Scientist: What surface does this 79-residue minibinder cover on its target, the protease inhibitor Inh from Rhodobacterales?

The target sequence is: MLRRLIATIMLAGFAAPSMAQNFTTADEVRPILDATKGSWVAVREYEGKDLLYFTHLLAWRCGLEQILYSLNGDSEARFDAEPCYEDEPQPNAIKVDDKLPYVAFDLKSIDVVSVRLVYDDGTEATTSYERAQIMTQ

The starting binder is: SEEKEKLKEIMLDLIKKKEFKKLAQLVGYAALNYPGIALDLFEDVLEEIRKSSDKEIKEKYSQFLEMYESVKEFYKKNQ

Colleague: A largely helical one. The binder's first helix lies against target P31, I32, A35 and T36, while its second reaches target F23, E28, A59 and W60. All structures and outcomes here come from computation, not from measurement.

Scientist: Is Y34T, in a binder loop, predicted to harm or help the complex?

Colleague: Harm it. The starting tyrosine rests against target H56 and hydrogen-bonds to it, whereas the mutant cannot be placed on the target with confidence. Threonine keeps a hydroxyl but may be too short to replace the ring. The starting design remains the current lead, the basis for each comparison.

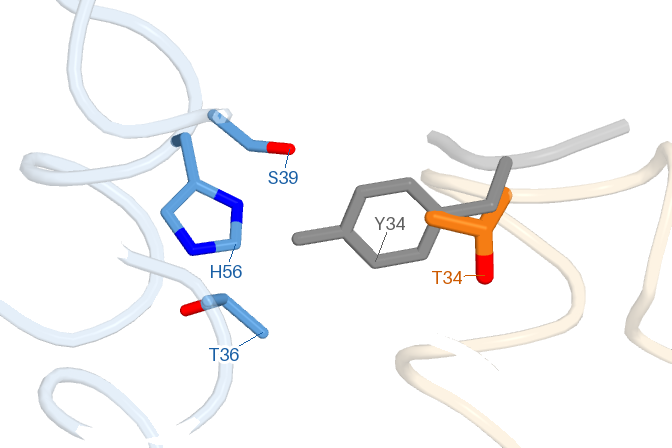
Binder Y34T near target T36, S39 and H56, with the old side chain gray, the new one orange and target residues blue. Throughout, dashed lines are the polar contacts of just the one model drawn; the discussion ignores those that don't recur across predictions.

Scientist: Is Y29F, in helix 2, an upgrade?

Colleague: Yes, a predicted upgrade, and it becomes the current lead. Removing the hydroxyl costs a hydrogen bond to target W60, but the ring keeps target A59 and W60 and adds H56. The binder shifts, its Y34 hydrogen bond moves from target H56 to S39, and contacts with target M19 and L5 disappear. A nonpolar ring may settle better here.

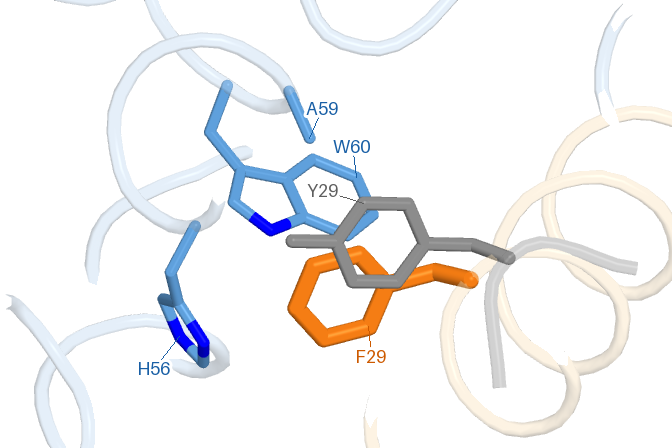
Binder Y29F with target H56, A59 and W60.

Scientist: Should I expect Y34H to leave binding intact, or change it?

Colleague: Expect a change for the better, so histidine is carried forward. Like tyrosine, it touches target T36 and H56, though the hydrogen bond to target S39 goes. The smaller polar ring may fit more comfortably, but the contacts alone don't explain the gain.

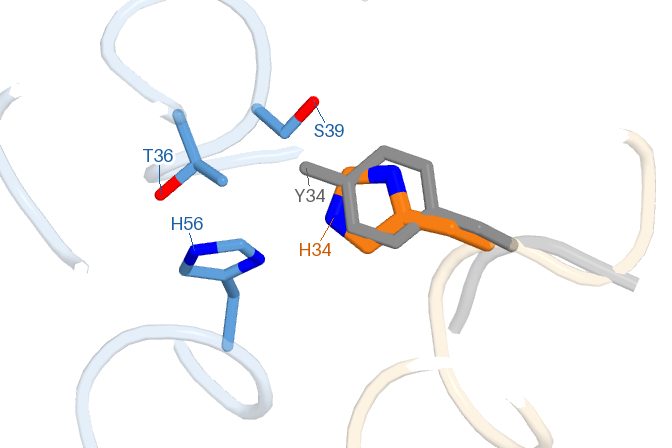
Binder Y34H beside target T36, S39 and H56.

Scientist: Are L7V and Q63Y together harmful or helpful?

Colleague: Harmful, in the prediction. In helix 1, binder L7 sits against target T36, while the shorter valine only grazes target A35 and T36. Binder position 63, in helix 4, makes no consistent contact either way. Lost reach is a plausible cause, although the pair isn't separated.

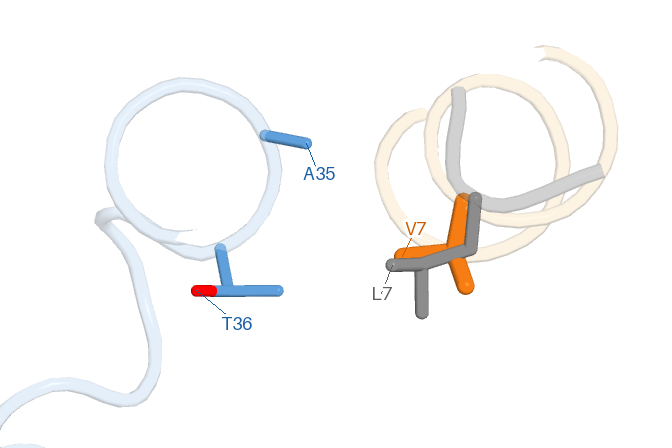
Binder L7V beside target A35 and T36.

Scientist: Is E3M with K6Q, both in helix 1, an upgrade?

Colleague: No, a predicted downgrade. Methionine still meets target T36 but loses glutamate's hydrogen bond to target S39. Glutamine keeps lysine's contact with target A35, without the positive charge. The binder also shifts, and neither mutation can be blamed alone.

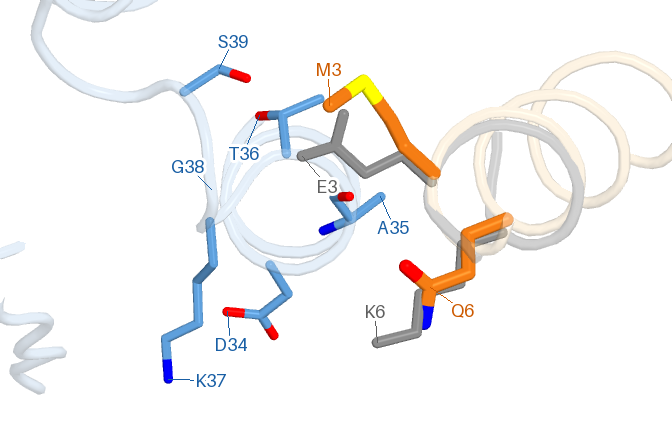
Binder E3M and K6Q near target A35, T36 and S39.

Scientist: Would M67W, in helix 4, leave binding intact or change it?

Colleague: Leave predicted binding about intact. Methionine only brushes target F14, and tryptophan lies more fully against it. That extra contact brings no clear benefit, so the current lead keeps M67.

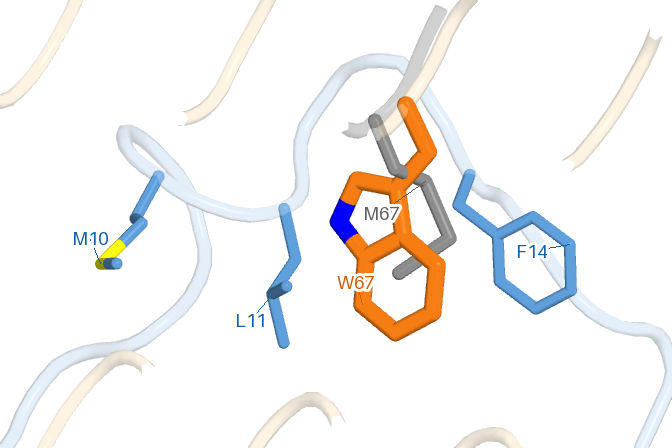
Binder M67W with target M10, L11 and F14.

Scientist: Does N33F, in helix 2, harm or help the complex?

Colleague: It is predicted to help greatly, and this mutant becomes the current lead. Asparagine hardly reaches target H56, whereas phenylalanine presses against both T55 and H56. The binder repositions, and its L7 gains contact with target A35. The large hydrophobic ring probably buries surface that the small amide leaves exposed.

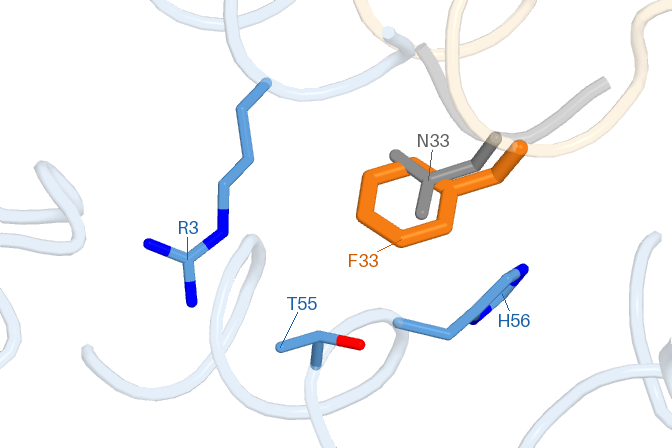
Binder N33F near target T55 and H56.

Scientist: Is L26M with F29Y an upgrade?

Colleague: No, a large predicted downgrade. In helix 2, methionine keeps leucine's contacts with target I32 and W60 and adds F23. Tyrosine keeps the ring contacts and hydrogen-bonds to target H56. But as the binder shifts, its H34 loses the hydrogen bond it makes to that same histidine in the current lead. That exchange, or methionine's flexibility, may outweigh the added contacts.

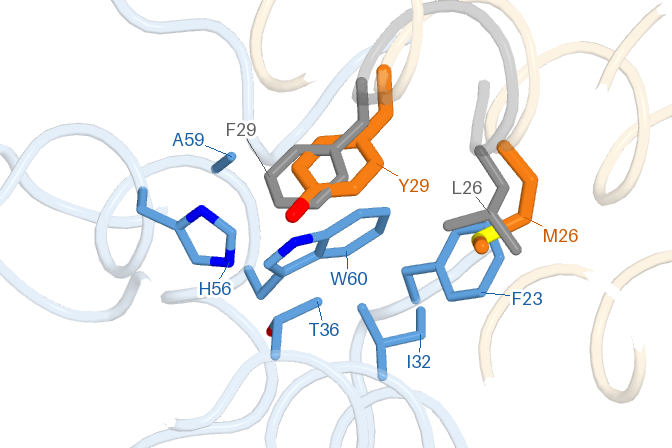
Binder L26M and F29Y with target F23, I32, H56 and W60.

Scientist: Should I expect H34S to preserve binding or alter it?

Colleague: Expect it to alter binding for the worse. Histidine leans on target T36 and hydrogen-bonds to target H56. Serine holds no lasting contact, and the binder moves. Being polar seems insufficient when the side chain is so short.

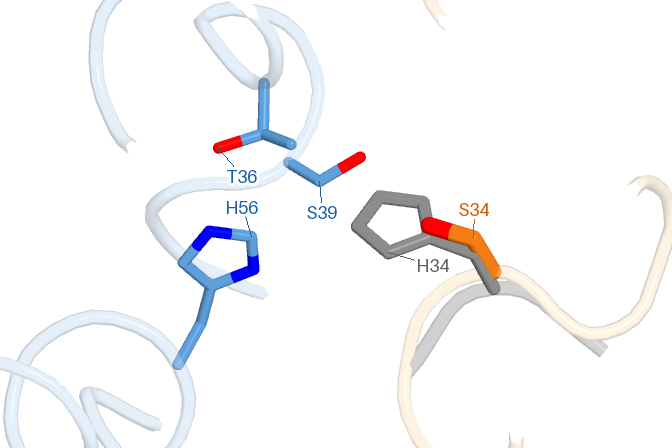
Binder H34S near target T36, S39 and H56.

Scientist: Are K22N and L26W, both in helix 2, harmful or helpful?

Colleague: Very harmful, by prediction. Binder K22 contacts target N22 and F23 and forms a salt bridge with target E28, while binder L26 sits against target I32 and W60. The mutant has no reliable placement. Asparagine removes the charge and tryptophan may crowd the patch, so either could be responsible.

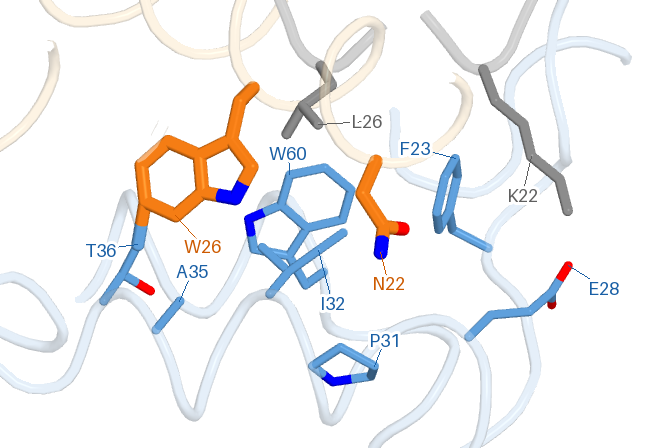
Binder K22N and L26W with target F23, E28, I32 and W60.

Scientist: Is E3R with N78V an upgrade?

Colleague: No, a steep computed downgrade. Binder E3 touches target T36 and hydrogen-bonds to S39, while binder N78, in helix 4, has no regular target partner. The mutant's binding arrangement is too uncertain to read. The charge reversal at the interface is my suspect, but valine could also disturb the binder's helix.

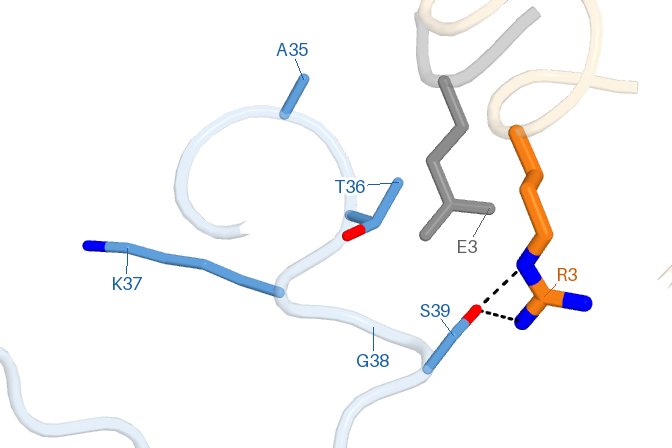
Binder E3R near target T36, K37 and S39.

Scientist: Would I10Q, in helix 1, leave binding intact or change it?

Colleague: Change predicted binding, much for the worse. Both side chains touch target P31 and I32, although the binder shifts. Those partners are nonpolar, so glutamine's amide probably gives up water without gaining hydrogen bonds in return. The same neighbours can conceal very different chemistry.

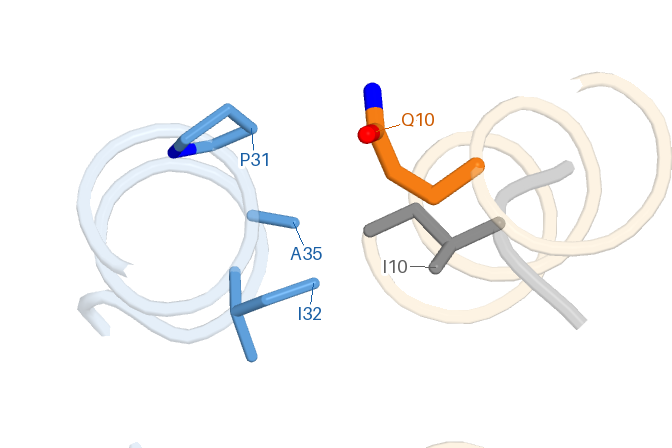
Binder I10Q beside target P31, I32 and A35.

Scientist: Is H34L harmful or helpful?

Colleague: Harmful, as modelled. Leucine merely skims target T36 and S39 and cannot reproduce histidine's hydrogen bond to target H56. Taken with tyrosine, threonine and serine, this suggests that the position favors a compact ring with polar atoms.

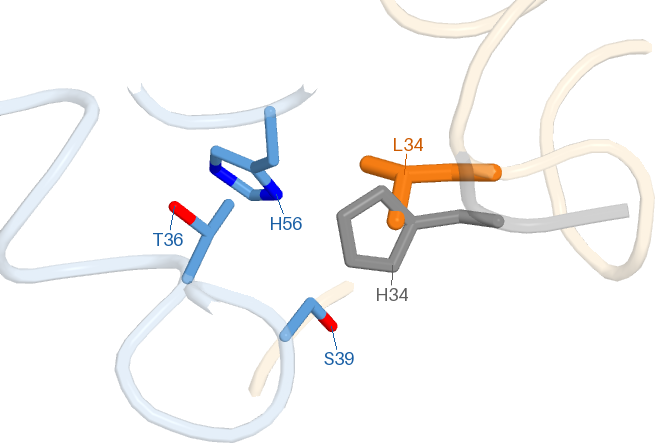
Binder H34L with target T36, S39 and H56.

Scientist: Is E3M with K21N an upgrade?

Colleague: Yes, a predicted upgrade, and both enter the current lead. Methionine again keeps target T36 and gives up the bond to S39. In helix 2, binder position 21 only grazes target A16, S18 and N22 either way, and loses a faint touch on P17. These contacts don't explain the gain. E3M fares worse alongside K6Q in an earlier background, so its company may matter.

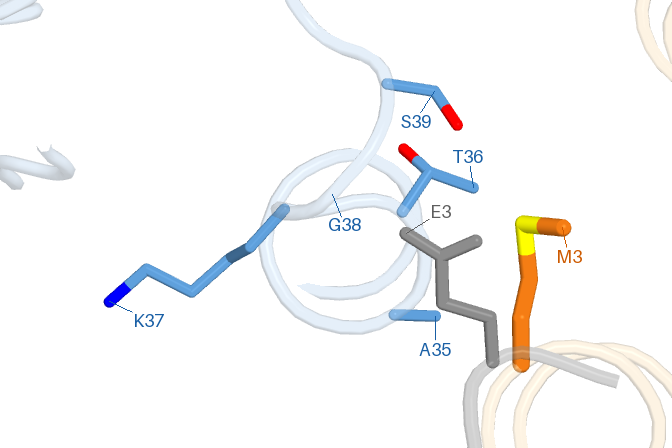
Binder E3M near target A35, T36 and S39.

Scientist: Should I expect F33S to leave binding as it is?

Colleague: No, expect a change for the worse. Phenylalanine covers target T55, H56 and A59 in the current lead, while serine keeps no stable contact. The binder shifts, and its H34 loses the hydrogen bond to target H56. The ring may therefore both bury surface and help position its neighbour.

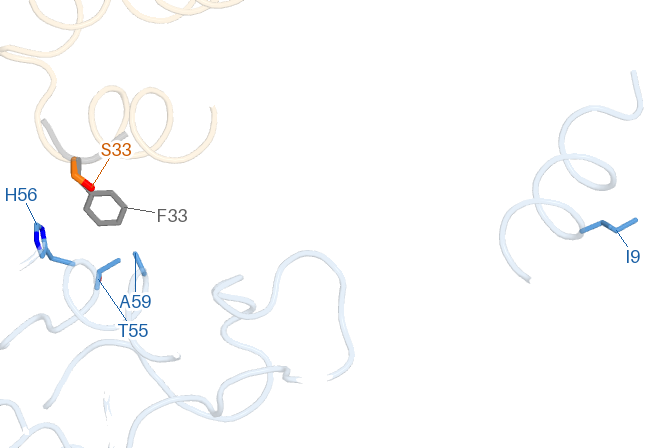
Binder F33S beside target T55, H56 and A59.

Scientist: Do M3H and K6W together harm or help the complex?

Colleague: They are predicted to harm it severely. Binder M3 and K6 lie against target T36 and A35 respectively, and with both replaced no dependable arrangement emerges. Rigid rings may fit poorly where flexible chains lie, though their separate effects are unknown.

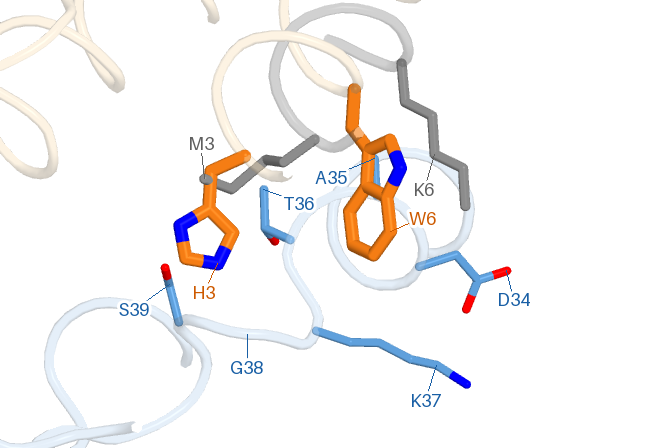
Binder M3H and K6W near target D34, A35 and T36.

Scientist: Is L14Y with V27L an upgrade?

Colleague: Yes, a computed upgrade, and the current lead takes both. In helix 1, binder L14 has no persistent target contact, but tyrosine reaches target F23. Binder position 27, in helix 2, has none before or after. Binder I10 gains packing against target I32, and binder K22 against target E28, while binder F33 loses target A59. The aromatic pairing is an appealing explanation, but V27L could contribute from within the binder.

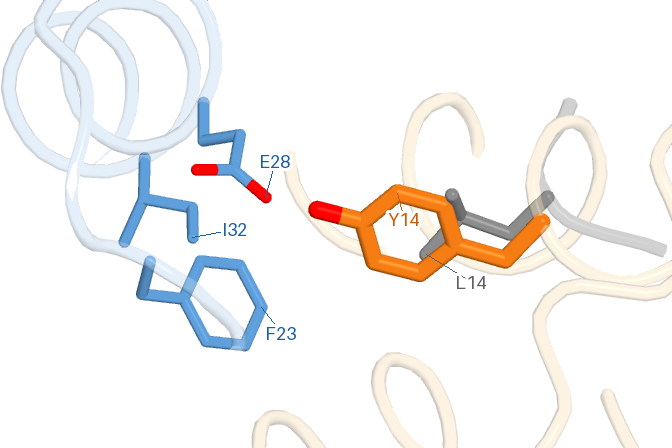
Binder L14Y with target F23, E28 and I32.

Scientist: Would F74V, in helix 4, leave binding intact or change it?

Colleague: Leave it roughly intact, in the prediction. Binder F74 touches target M1, L2 and L5 in the starting design, but has no sustained contact in the current lead, and neither does valine. That probably explains the tolerance. F74 stays.

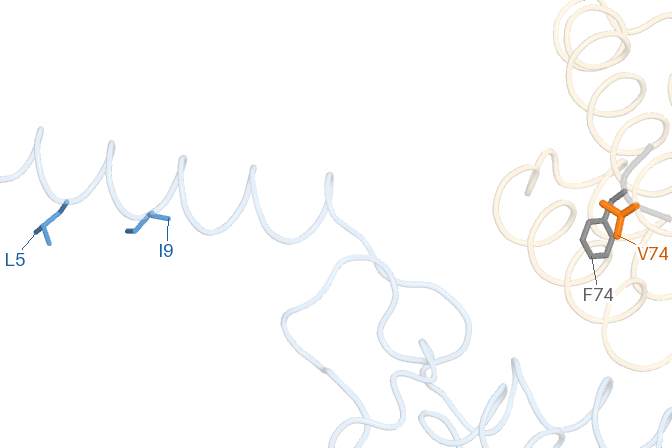
Binder F74V with target L5 and I9.

Scientist: Which design ranks best overall?

Colleague: The one carrying E3M, L14Y, K21N, V27L, Y29F, N33F and Y34H. It ranks far above the start, and its interface is predicted with confidence.

Its sequence is: SEMKEKLKEIMLDYIKKKEFNKLAQLLGFAALFHPGIALDLFEDVLEEIRKSSDKEIKEKYSQFLEMYESVKEFYKKNQ

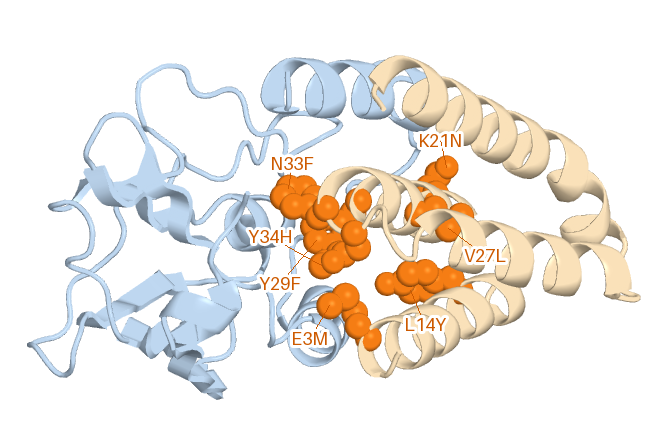
The whole final complex, with the target pale blue, the binder pale orange and side chains that differ from the start as orange spheres.

Scientist: What does this target want from a binder?

Colleague: The predictions favor hydrophobic packing from helices 1 and 2, supported by well-placed polar contacts. Phenylalanines at binder positions 29 and 33 cover target T55, H56, A59 and W60, and histidine at binder position 34 hydrogen-bonds to target H56. Binder position 10 suits a nonpolar side chain such as isoleucine against target P31 and I32. Single mutations support each of those preferences.

With less certainty, because the evidence comes from pairs, they favor leucines at binder positions 7 and 26, lysine at 22 opposite target E28, tyrosine at 14 against target F23, and flexible methionine and lysine at 3 and 6.

They disfavor a polar amide at binder position 10, small polar side chains at 33, a hydroxyl on the ring at 29, and tyrosine, threonine, serine or leucine at 34. The paired mutants also caution against arginine at 3, rings at 3 and 6, and tryptophan at 26. Single changes at 67 and 74 in helix 4 make little difference, and adding contacts does not by itself improve predicted binding.